# Nanobody variants against a YueH family protein from Staphylococcus auricularis

The target is a YueH family protein from Staphylococcus auricularis, possibly one domain of it: MKIRALPDAFNHARTYMMHHPDAHVYLIAIPDFEWSIELAEDASQNDVEETLVLHLFSEMDEPQATLLASYISNWIFEDKGANE

The starting binder is a 118-residue nanobody (VHH): QVQLVESGGGLVQAGGSLRLSCVVSGSVPSSYLMGWYRQAPGKQRELVAAIDSRGETGYVDSVKGRFTISKDNAKKTVYLQMNSLKPEDTADYFCNLRNLRDPDLNVWGQGTQVTVSS

Backbone model:
């Protein structure tokens, strides 16, 4: 399980990332937003980012959702590269 | 090149329904995000609903449960079903197609007016 603070635009909210290989998912949780999502382990970065944007619309406006989705998708794919 | 043509706007009483259509012409990319946006006079344009190439959807809270975005790949058409319409839904509605990782692909339609009377 890994933890990062989000940028200033998101008030440094703590974000949790758990790779669950047996369930074939990444779990992302942001407690300050009362929001979490499971993302398929084998999804492409484009698919991950689109899924994130779509599910963030209920939490924030579209420019912010787009920015956060890019940040999280980049983090997941940095993690995949680190664990190869 | 891609072009978008909206239709289905009009005047409707509060509580009524309308269905907007956005027909895509030209080469549709394999990866995209399509959305409906709206702009009321004097306000910023805002996203209403979006759908991706896989058919996954997202909504802003103000329309969740009332509006449904869908697509028909055979007709190259994206729909916005608007139910339980309110006067605050009055706006110009625009269809958009974009790719989140290719800034050169970002296409808008000309819009269709929706007016909800009380």
């Amino acid at each position: 399980m890994k933890i990062r603070a989000l940028p200033d635009a998101f008030n440094h909210a703590r974000t949790y990332m758990m790779h669950h290989p047996d369930a074939h998912v990444y779990l992302i949780a942001i407690p300050d937003f009362e929001w979490s999502i499971e993302l398929a382990e084998d999804a492409s970065q484009n698919d991950v980012e689109e899924t994130l944007v779509l599910h963030l619309f209920s939490e924030m406006d579209e420019p912010q959702a787009t920015l956060l989705a890019s940040y999280i998708s980049n983090w997941i794919f940095e993690d995949k590269g680190a664990n190869e | 090149q891609v072009q978008l043509v909206e239709s289905g706007g009009g005047l409707v009483q509060a509580g009524g329904s309308l269905r907007l259509s956005c027909v895509v012409s030209g080469s549709v990319p394999s990866s995209y995000l399509m959305g409906w946006y709206r702009q009321a006079p004097g306000k910023q344009r805002e996203l209403v609903a979006a759908i991706d190439s896989r058919g996954e959807t997202g909504y802003v809270d103000s329309v969740k449960g009332r509006f449904t975005i869908s697509k028909d790949n055979a007709k190259k058409t994206v729909y916005l079903q608007m139910n339980s319409l309110k006067p605050e839904d009055t706006a110009d509605y625009f269809c958009n197609l974009r790719n989140l990782r290719d800034p050169d692909l970002n296409v808008w339609g000309q819009g269709t007016q929706v007016t909800v009377s009380s």

The site is a helical surface of the target where acidic residues (Asp47, Glu49, Glu50, Glu62) lie alongside nonpolar ones (Val53, Leu54, Phe57). The nanobody meets it with all three CDR loops and part of its framework. Numbering is sequential along each chain and follows no antibody scheme.

All structures and binding outcomes here are computed, and none is measured. Each step changes the current lead, the best design so far, and is compared with it.

## Step 1: Leu100→Lys

Leu100→Lys in CDR3 ranks far worse. The leucine packs against target Glu49 and Glu50, so a positive charge might seem suitable, yet the variant has no reliable binding pose. Nonpolar packing may matter more here than charge pairing.

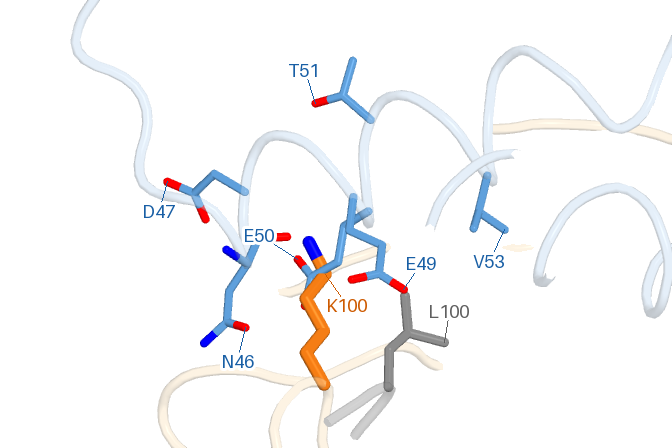
Leu100→Lys overlaid on the earlier pose near target Glu49 and Glu50, with the old side chain gray, the new one orange and target residues blue. In every panel, a dashed line is a polar contact in that particular model; some don't hold up in repeat predictions, and the text doesn't count them.

## Step 2: Ala50→Asp

Predicted affinity falls sharply with Ala50→Asp in CDR2. The alanine rests on target Phe57, whereas the aspartate variant cannot be placed with confidence. Burying a carboxylate against an aromatic ring probably costs hydration without supplying a polar partner.

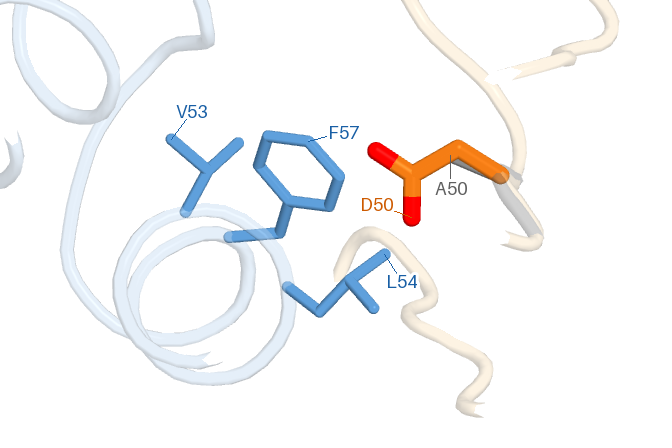
Ala50→Asp overlaid on the earlier pose, with target Val53, Leu54 and Phe57.

## Step 3: Arg54→Glu

Arg54→Glu in CDR2 ranks lower. The arginine forms a salt bridge with target Asp47 and hydrogen bonds to its backbone and to target Thr51. The variant's pose is uncertain, but a negative charge would plausibly repel Asp47.

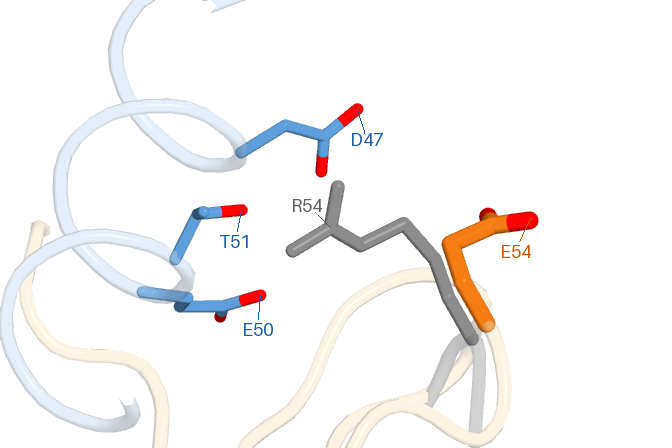
Arg54→Glu with target Asp47, Glu50 and Thr51.

## Step 4: Gly58→Pro

Gly58→Pro in CDR2 is predicted to destabilize the complex severely. The glycine only grazes target Leu54 and Phe57, so its contacts do not explain why no dependable pose remains. Proline may distort the backbone or crowd the interface. The starting design is still the current lead.

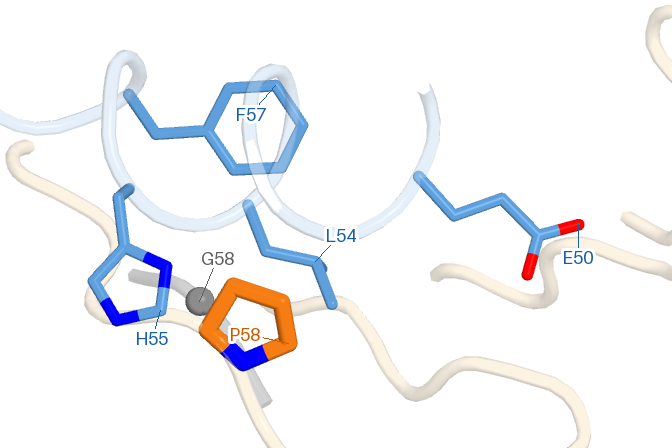
Gly58→Pro overlaid on the earlier pose, with target Leu54, His55 and Phe57.

## Step 5: Arg54→Trp + Glu56→Leu + Leu100→Phe

Arg54→Trp + Glu56→Leu + Leu100→Phe ranks better and becomes the current lead. In CDR3, Phe100 keeps the packing on target Glu49 and Glu50, extends it to Val53 and Thr66, and adds a backbone hydrogen bond to target Asn46.

Both CDR2 changes give up polar contacts. Trp54 only brushes target Asp47, and Leu56 trades a hydrogen bond with target Thr51 for marginal contact with Leu54. Elsewhere, binder Ser31 gains a hydrogen bond to target Asp47, the backbone of binder Tyr32 bonds to target Glu50, and binder Val60 packs on target Phe57. The ring's wider reach at position 100 is a plausible contributor, but this step isolates none of the changes.

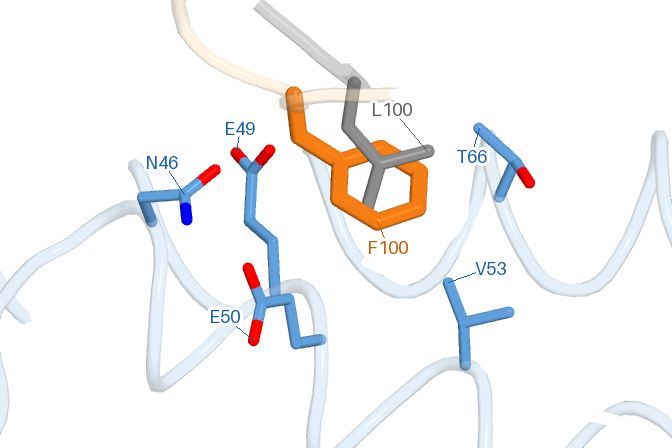
Leu100→Phe with target Asn46, Glu49, Glu50, Val53 and Thr66.

## Step 6: Phe100→Gln

Phe100→Gln ranks far lower. The phenylalanine's broad packing gives way to an unresolved pose. A flexible, polar amide probably cannot cover target Val53 and the aliphatic parts of Glu49 and Glu50 as the ring does.

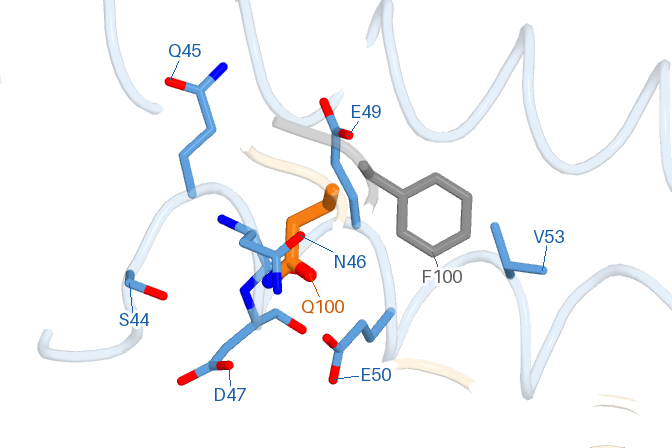
Phe100→Gln overlaid on the earlier pose, with target Asn46, Glu49, Glu50 and Val53.

## Step 7: Val28→Ile + Leu56→Glu + Phe100→Leu

Predicted affinity falls steeply with Val28→Ile + Leu56→Glu + Phe100→Leu, and no trustworthy pose emerges. Binder Val28 in CDR1 has no steady target contact, and Leu56 has very little. Removing the Phe100 ring is therefore a likely cause, although the starting design does accommodate leucine there.

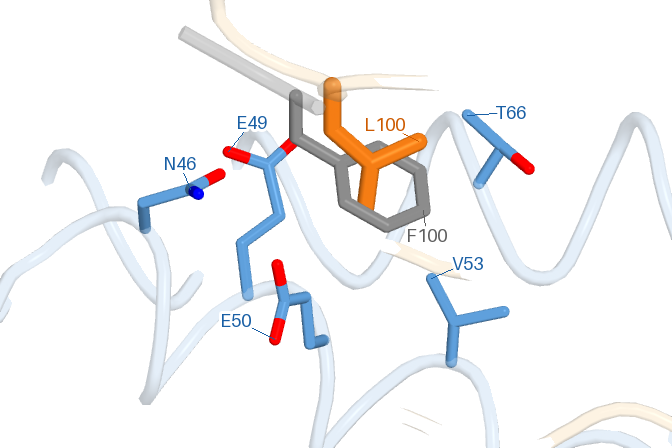
Phe100→Leu with target Glu49, Glu50, Val53 and Thr66.

## Step 8: Asp52→Asn + Leu56→Glu + Phe100→Pro

Asp52→Asn + Leu56→Glu + Phe100→Pro ranks much worse, with the binder's placement left unclear. Binder Asp52 in CDR2 packs on target Leu54 and lies near the like charge of target Glu50, so neutralizing it could help. However, proline removes the ring at position 100 and constrains the backbone that bonds to target Asn46, which may mask any benefit.

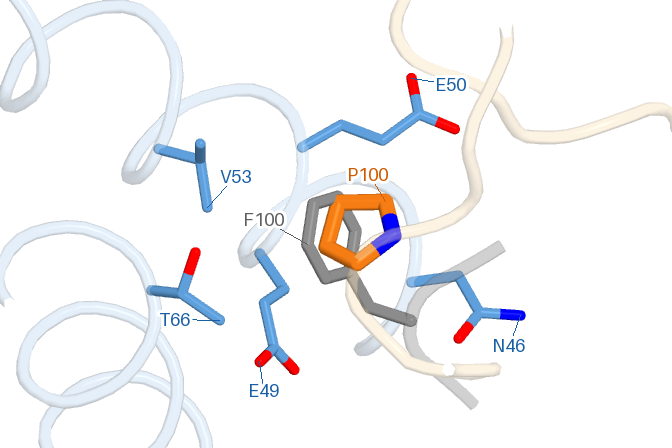
Phe100→Pro with target Asn46, Glu49, Glu50 and Val53.

## Step 9: Phe100→Trp

Phe100→Trp is predicted to destabilize the complex greatly. The residue stays aromatic, yet the variant finds no well-defined pose. The larger indole may not fit where phenylalanine lies against target Glu49, Glu50, Val53 and Thr66.

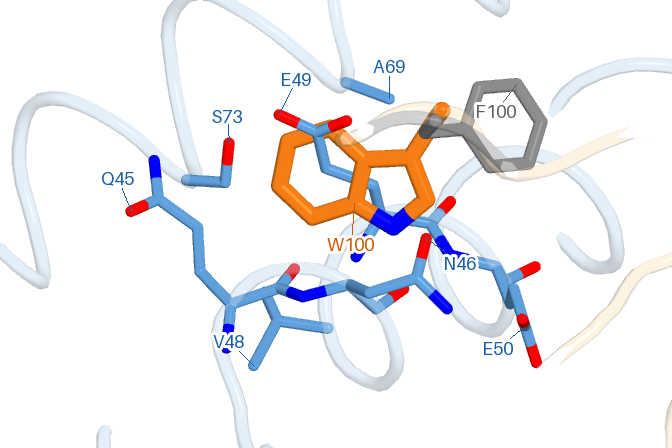
Phe100→Trp overlaid on the earlier pose, with target Asn46, Val48, Glu49 and Glu50.

## Step 10: Tyr59→Thr + Phe100→Tyr + Arg101→Asn

Tyr59→Thr + Phe100→Tyr + Arg101→Asn ranks far lower and gives no reliable pose. Binder Tyr59 in CDR2 lies at the edge of the interface. Tyrosine adds a hydroxyl to the packed ring at position 100, and asparagine shortens and neutralizes Arg101, which in the starting design packs on target Gln45 and Asn46 and pairs with Glu49. Any of these could contribute.

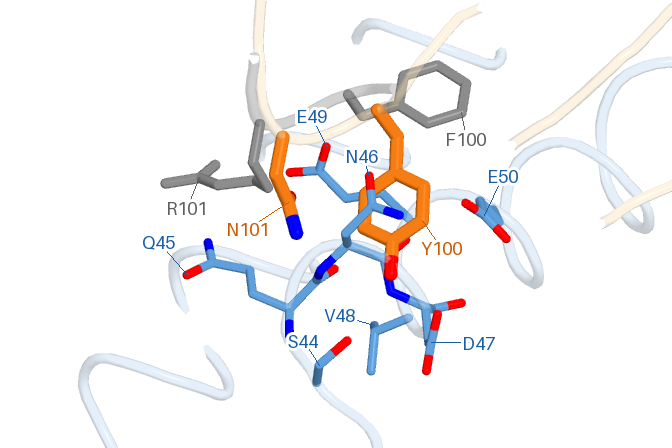
Phe100→Tyr + Arg101→Asn overlaid on the earlier pose, with target Gln45, Asn46, Glu49 and Glu50.

## Step 11: Tyr32→His + Tyr59→Ile + Arg98→Ala

With Tyr32→His + Tyr59→Ile + Arg98→Ala, predicted affinity falls a long way and the pose is indeterminate. Alanine cannot make the salt bridge between Arg98 in CDR3 and target Glu62. That is a likely cost, since binder Tyr32 bonds to target Glu50 through its backbone and Tyr59 makes little contact, but the effects are not separated. The step 5 design remains the current lead.

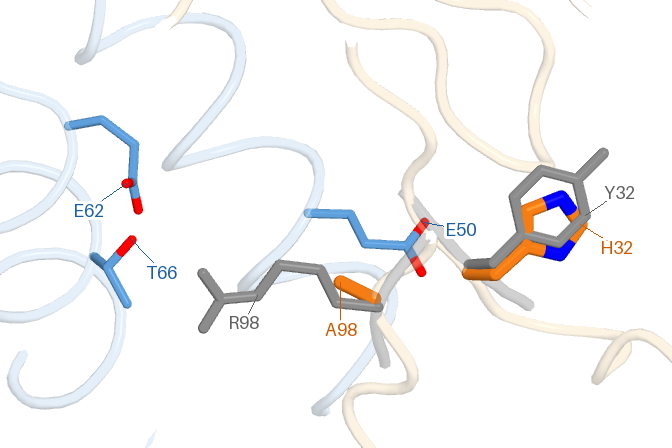
Arg98→Ala + Tyr32→His overlaid on the earlier pose, with target Glu50, Glu62 and Thr66.

## Step 12: Leu56→Glu

Leu56→Glu alone ranks higher and is carried forward. Where leucine hardly reaches target Leu54, glutamate packs on it and hydrogen bonds to target His55. Binder Asp52 also loses its close approach to target Glu50. A nonpolar stem with a polar tip appears to suit this spot.

This restores the starting residue, so the gain in step 5 probably comes from Trp54, Phe100 or both. It also suggests that the other changes account for the losses in steps 7 and 8.

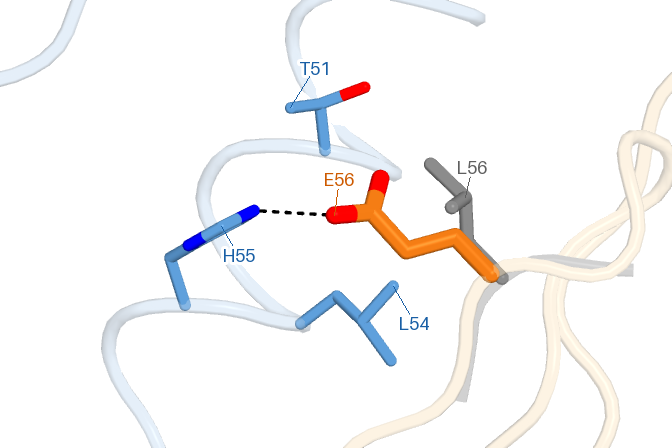
Leu56→Glu with target Thr51, Leu54 and His55.

## Step 13: Phe100→Ile

Phe100→Ile ranks far worse. Isoleucine is nonpolar, but no credible pose replaces the ring's packing on target Glu49, Glu50, Val53 and Thr66. Its shorter, β-branched shape probably fits poorly, so hydrophobicity alone seems insufficient.

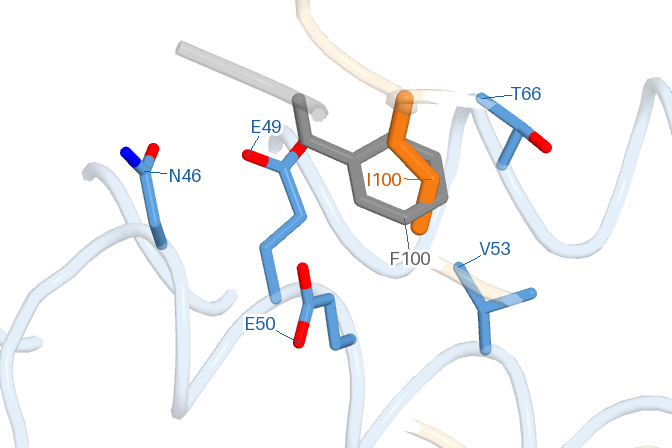
Phe100→Ile with target Glu49, Glu50, Val53 and Thr66.

## Step 14: Glu56→Lys + Thr57→Arg + Phe100→Arg

Glu56→Lys + Thr57→Arg + Phe100→Arg is predicted to destabilize the complex heavily, leaving the binding mode unsettled. The set replaces the binder's partner for target His55, enlarges a CDR2 residue that skims target Leu54, and removes the Phe100 ring. Three new positive charges evidently do not compensate, even on an acidic surface.

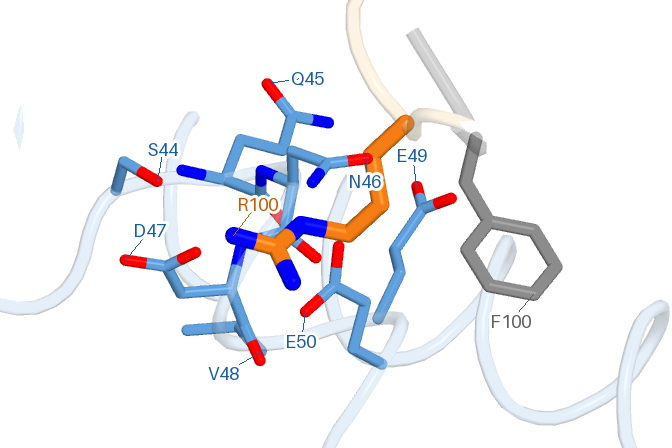
Phe100→Arg overlaid on the earlier pose, with target Asn46, Asp47, Glu49 and Glu50.

## Step 15: Tyr59→Val

Tyr59→Val ranks worse. Both residues make only glancing contact with target Phe57 and Ser58, so the contacts do not explain the result. Tyrosine may support the nanobody's own structure, and its replacement could also contribute in steps 10 and 11.

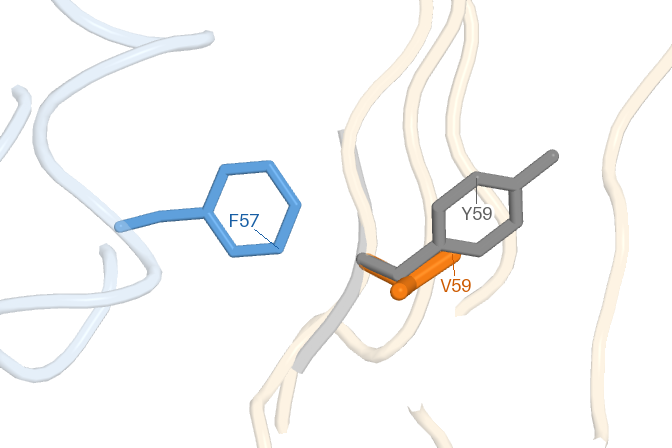
Tyr59→Val with target Phe57.

## Step 16: Trp54→Tyr

Predicted affinity is essentially unchanged by Trp54→Tyr, and the current lead keeps tryptophan. Trp54 by now packs on target Asp47, and tyrosine preserves that packing while adding a hydrogen bond. Either ring seems acceptable, perhaps because the new bond merely replaces one with water.

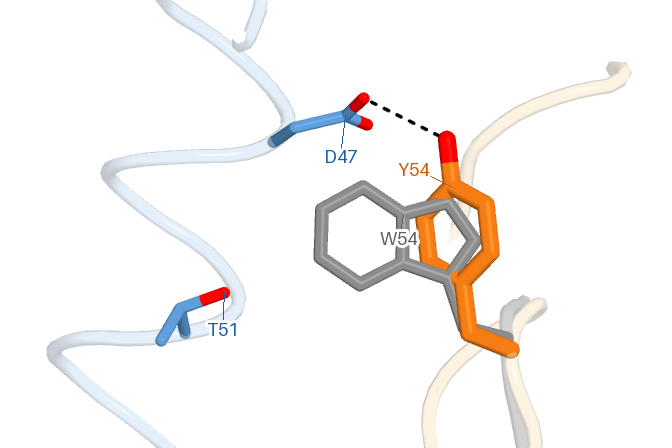
Trp54→Tyr with target Asp47 and Thr51.

## Step 17: Tyr32→Asn + Thr57→Gly + Arg98→Tyr

Tyr32→Asn + Thr57→Gly + Arg98→Tyr ranks much lower, and the complex cannot be modelled with confidence. As in step 11, the binder loses both the Tyr32 ring and its salt bridge to target Glu62, so their roles remain entangled. Glycine may also loosen CDR2.

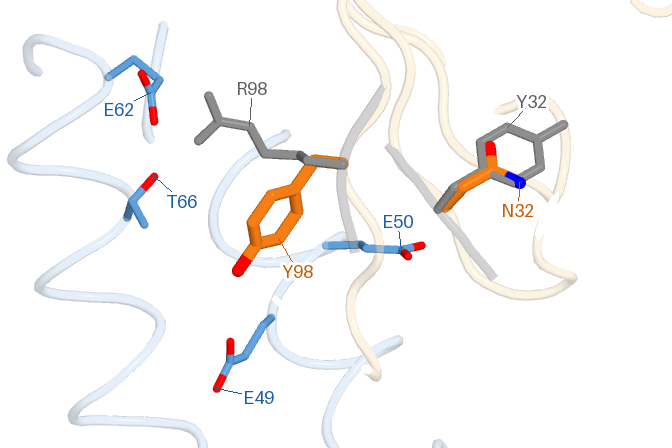
Arg98→Tyr + Tyr32→Asn overlaid on the earlier pose, with target Glu50, Glu62 and Thr66.

## Step 18: Tyr32→Ser + Leu33→Phe + Asp52→Tyr

Predicted affinity falls markedly with Tyr32→Ser + Leu33→Phe + Asp52→Tyr, and no firm pose is found. In the current lead, Leu33 in CDR1 packs on target Val53, while Asp52 lightly touches target Glu50 and Leu54. Two new rings might crowd this area, or losing Tyr32 might unsettle CDR1.

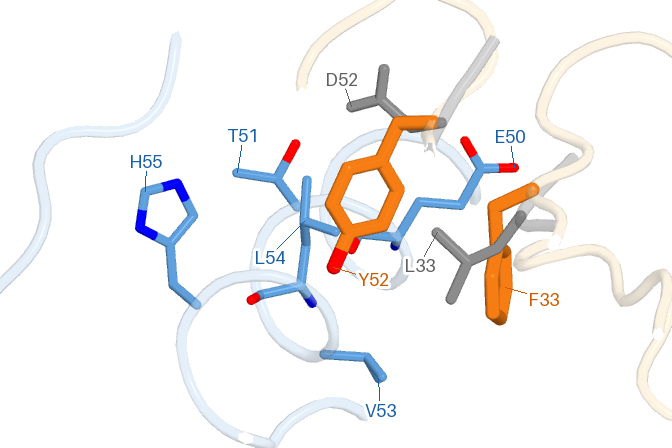
Asp52→Tyr + Leu33→Phe overlaid on the earlier pose, with target Glu50, Val53 and Leu54.

## Step 19: Leu33→Phe

Leu33→Phe alone is predicted to stabilize the complex and becomes the current lead. Leucine packs only on target Val53, whereas phenylalanine spans Glu50, Val53 and Leu54. Binder Ser53 gains backbone and side-chain hydrogen bonds to target Glu50.

In exchange, binder Ser31 and Tyr32 lose their hydrogen bonds to the target, and binder Asp52 again sits near target Glu50. The broader packing and new bonds appear to outweigh these costs. The loss in step 18 thus probably involves Ser32 or Tyr52, alone or in combination with Phe33.

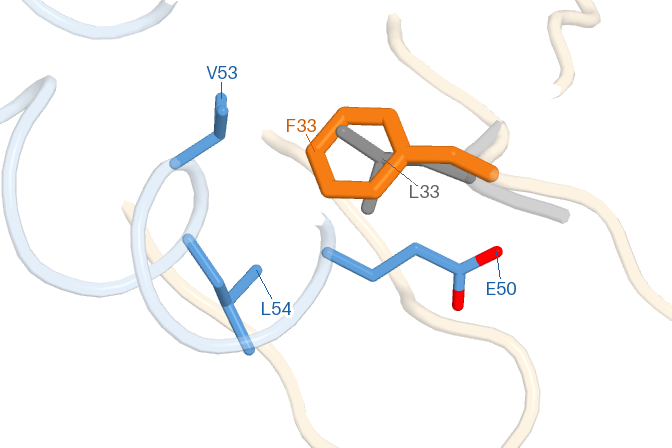
Leu33→Phe with target Glu50, Val53 and Leu54.

## Final design

The best design overall carries Leu33→Phe + Arg54→Trp + Leu100→Phe. It ranks far better than the starting design, and its interface is predicted with confidence.

Its sequence is: QVQLVESGGGLVQAGGSLRLSCVVSGSVPSSYFMGWYRQAPGKQRELVAAIDSWGETGYVDSVKGRFTISKDNAKKTVYLQMNSLKPEDTADYFCNLRNFRDPDLNVWGQGTQVTVSS

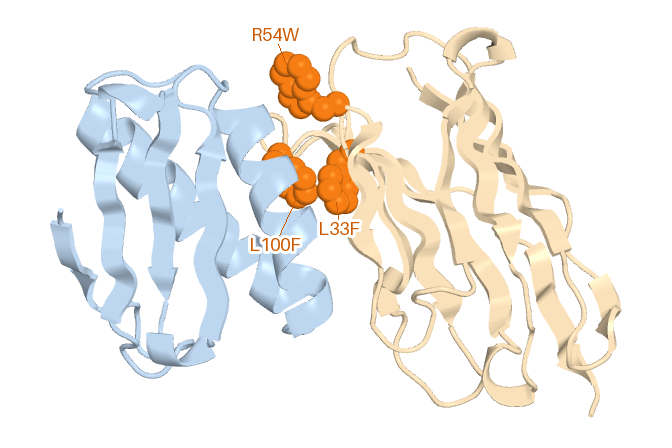
The whole final complex, with the target pale blue, the binder pale orange and side chains that differ from the start as orange spheres.

## What the target wants from a binder

The predictions favor phenylalanine at binder positions 33 and 100, together covering target Val53, Leu54, Thr66 and the stems of Glu49 and Glu50. Position 100 is highly selective: glutamine, isoleucine and tryptophan each rank far below phenylalanine. Target Asp47 accepts tryptophan or tyrosine at binder position 54, while target Phe57 is met by the binder's nonpolar Leu47, Ala50 and Val60.

Polar contacts complete the modelled interface. Binder Arg98 and Tyr37 engage target Glu62, binder Ser53 bonds to target Glu50, and binder Arg101 packs on target Gln45 and Asn46, although none of these is tested alone. Glutamate is favored over leucine at binder position 56, and tyrosine over valine at 59.

On the binder, the predictions disfavor aspartate at position 50, glutamate at 54, proline at 58 and lysine at 100. Every set that replaces Tyr32 also ranks far lower, though the cause is not isolated. Despite the site's acidity, the predicted gains come with well-fitted rings and specific polar contacts, and none comes with added positive charge.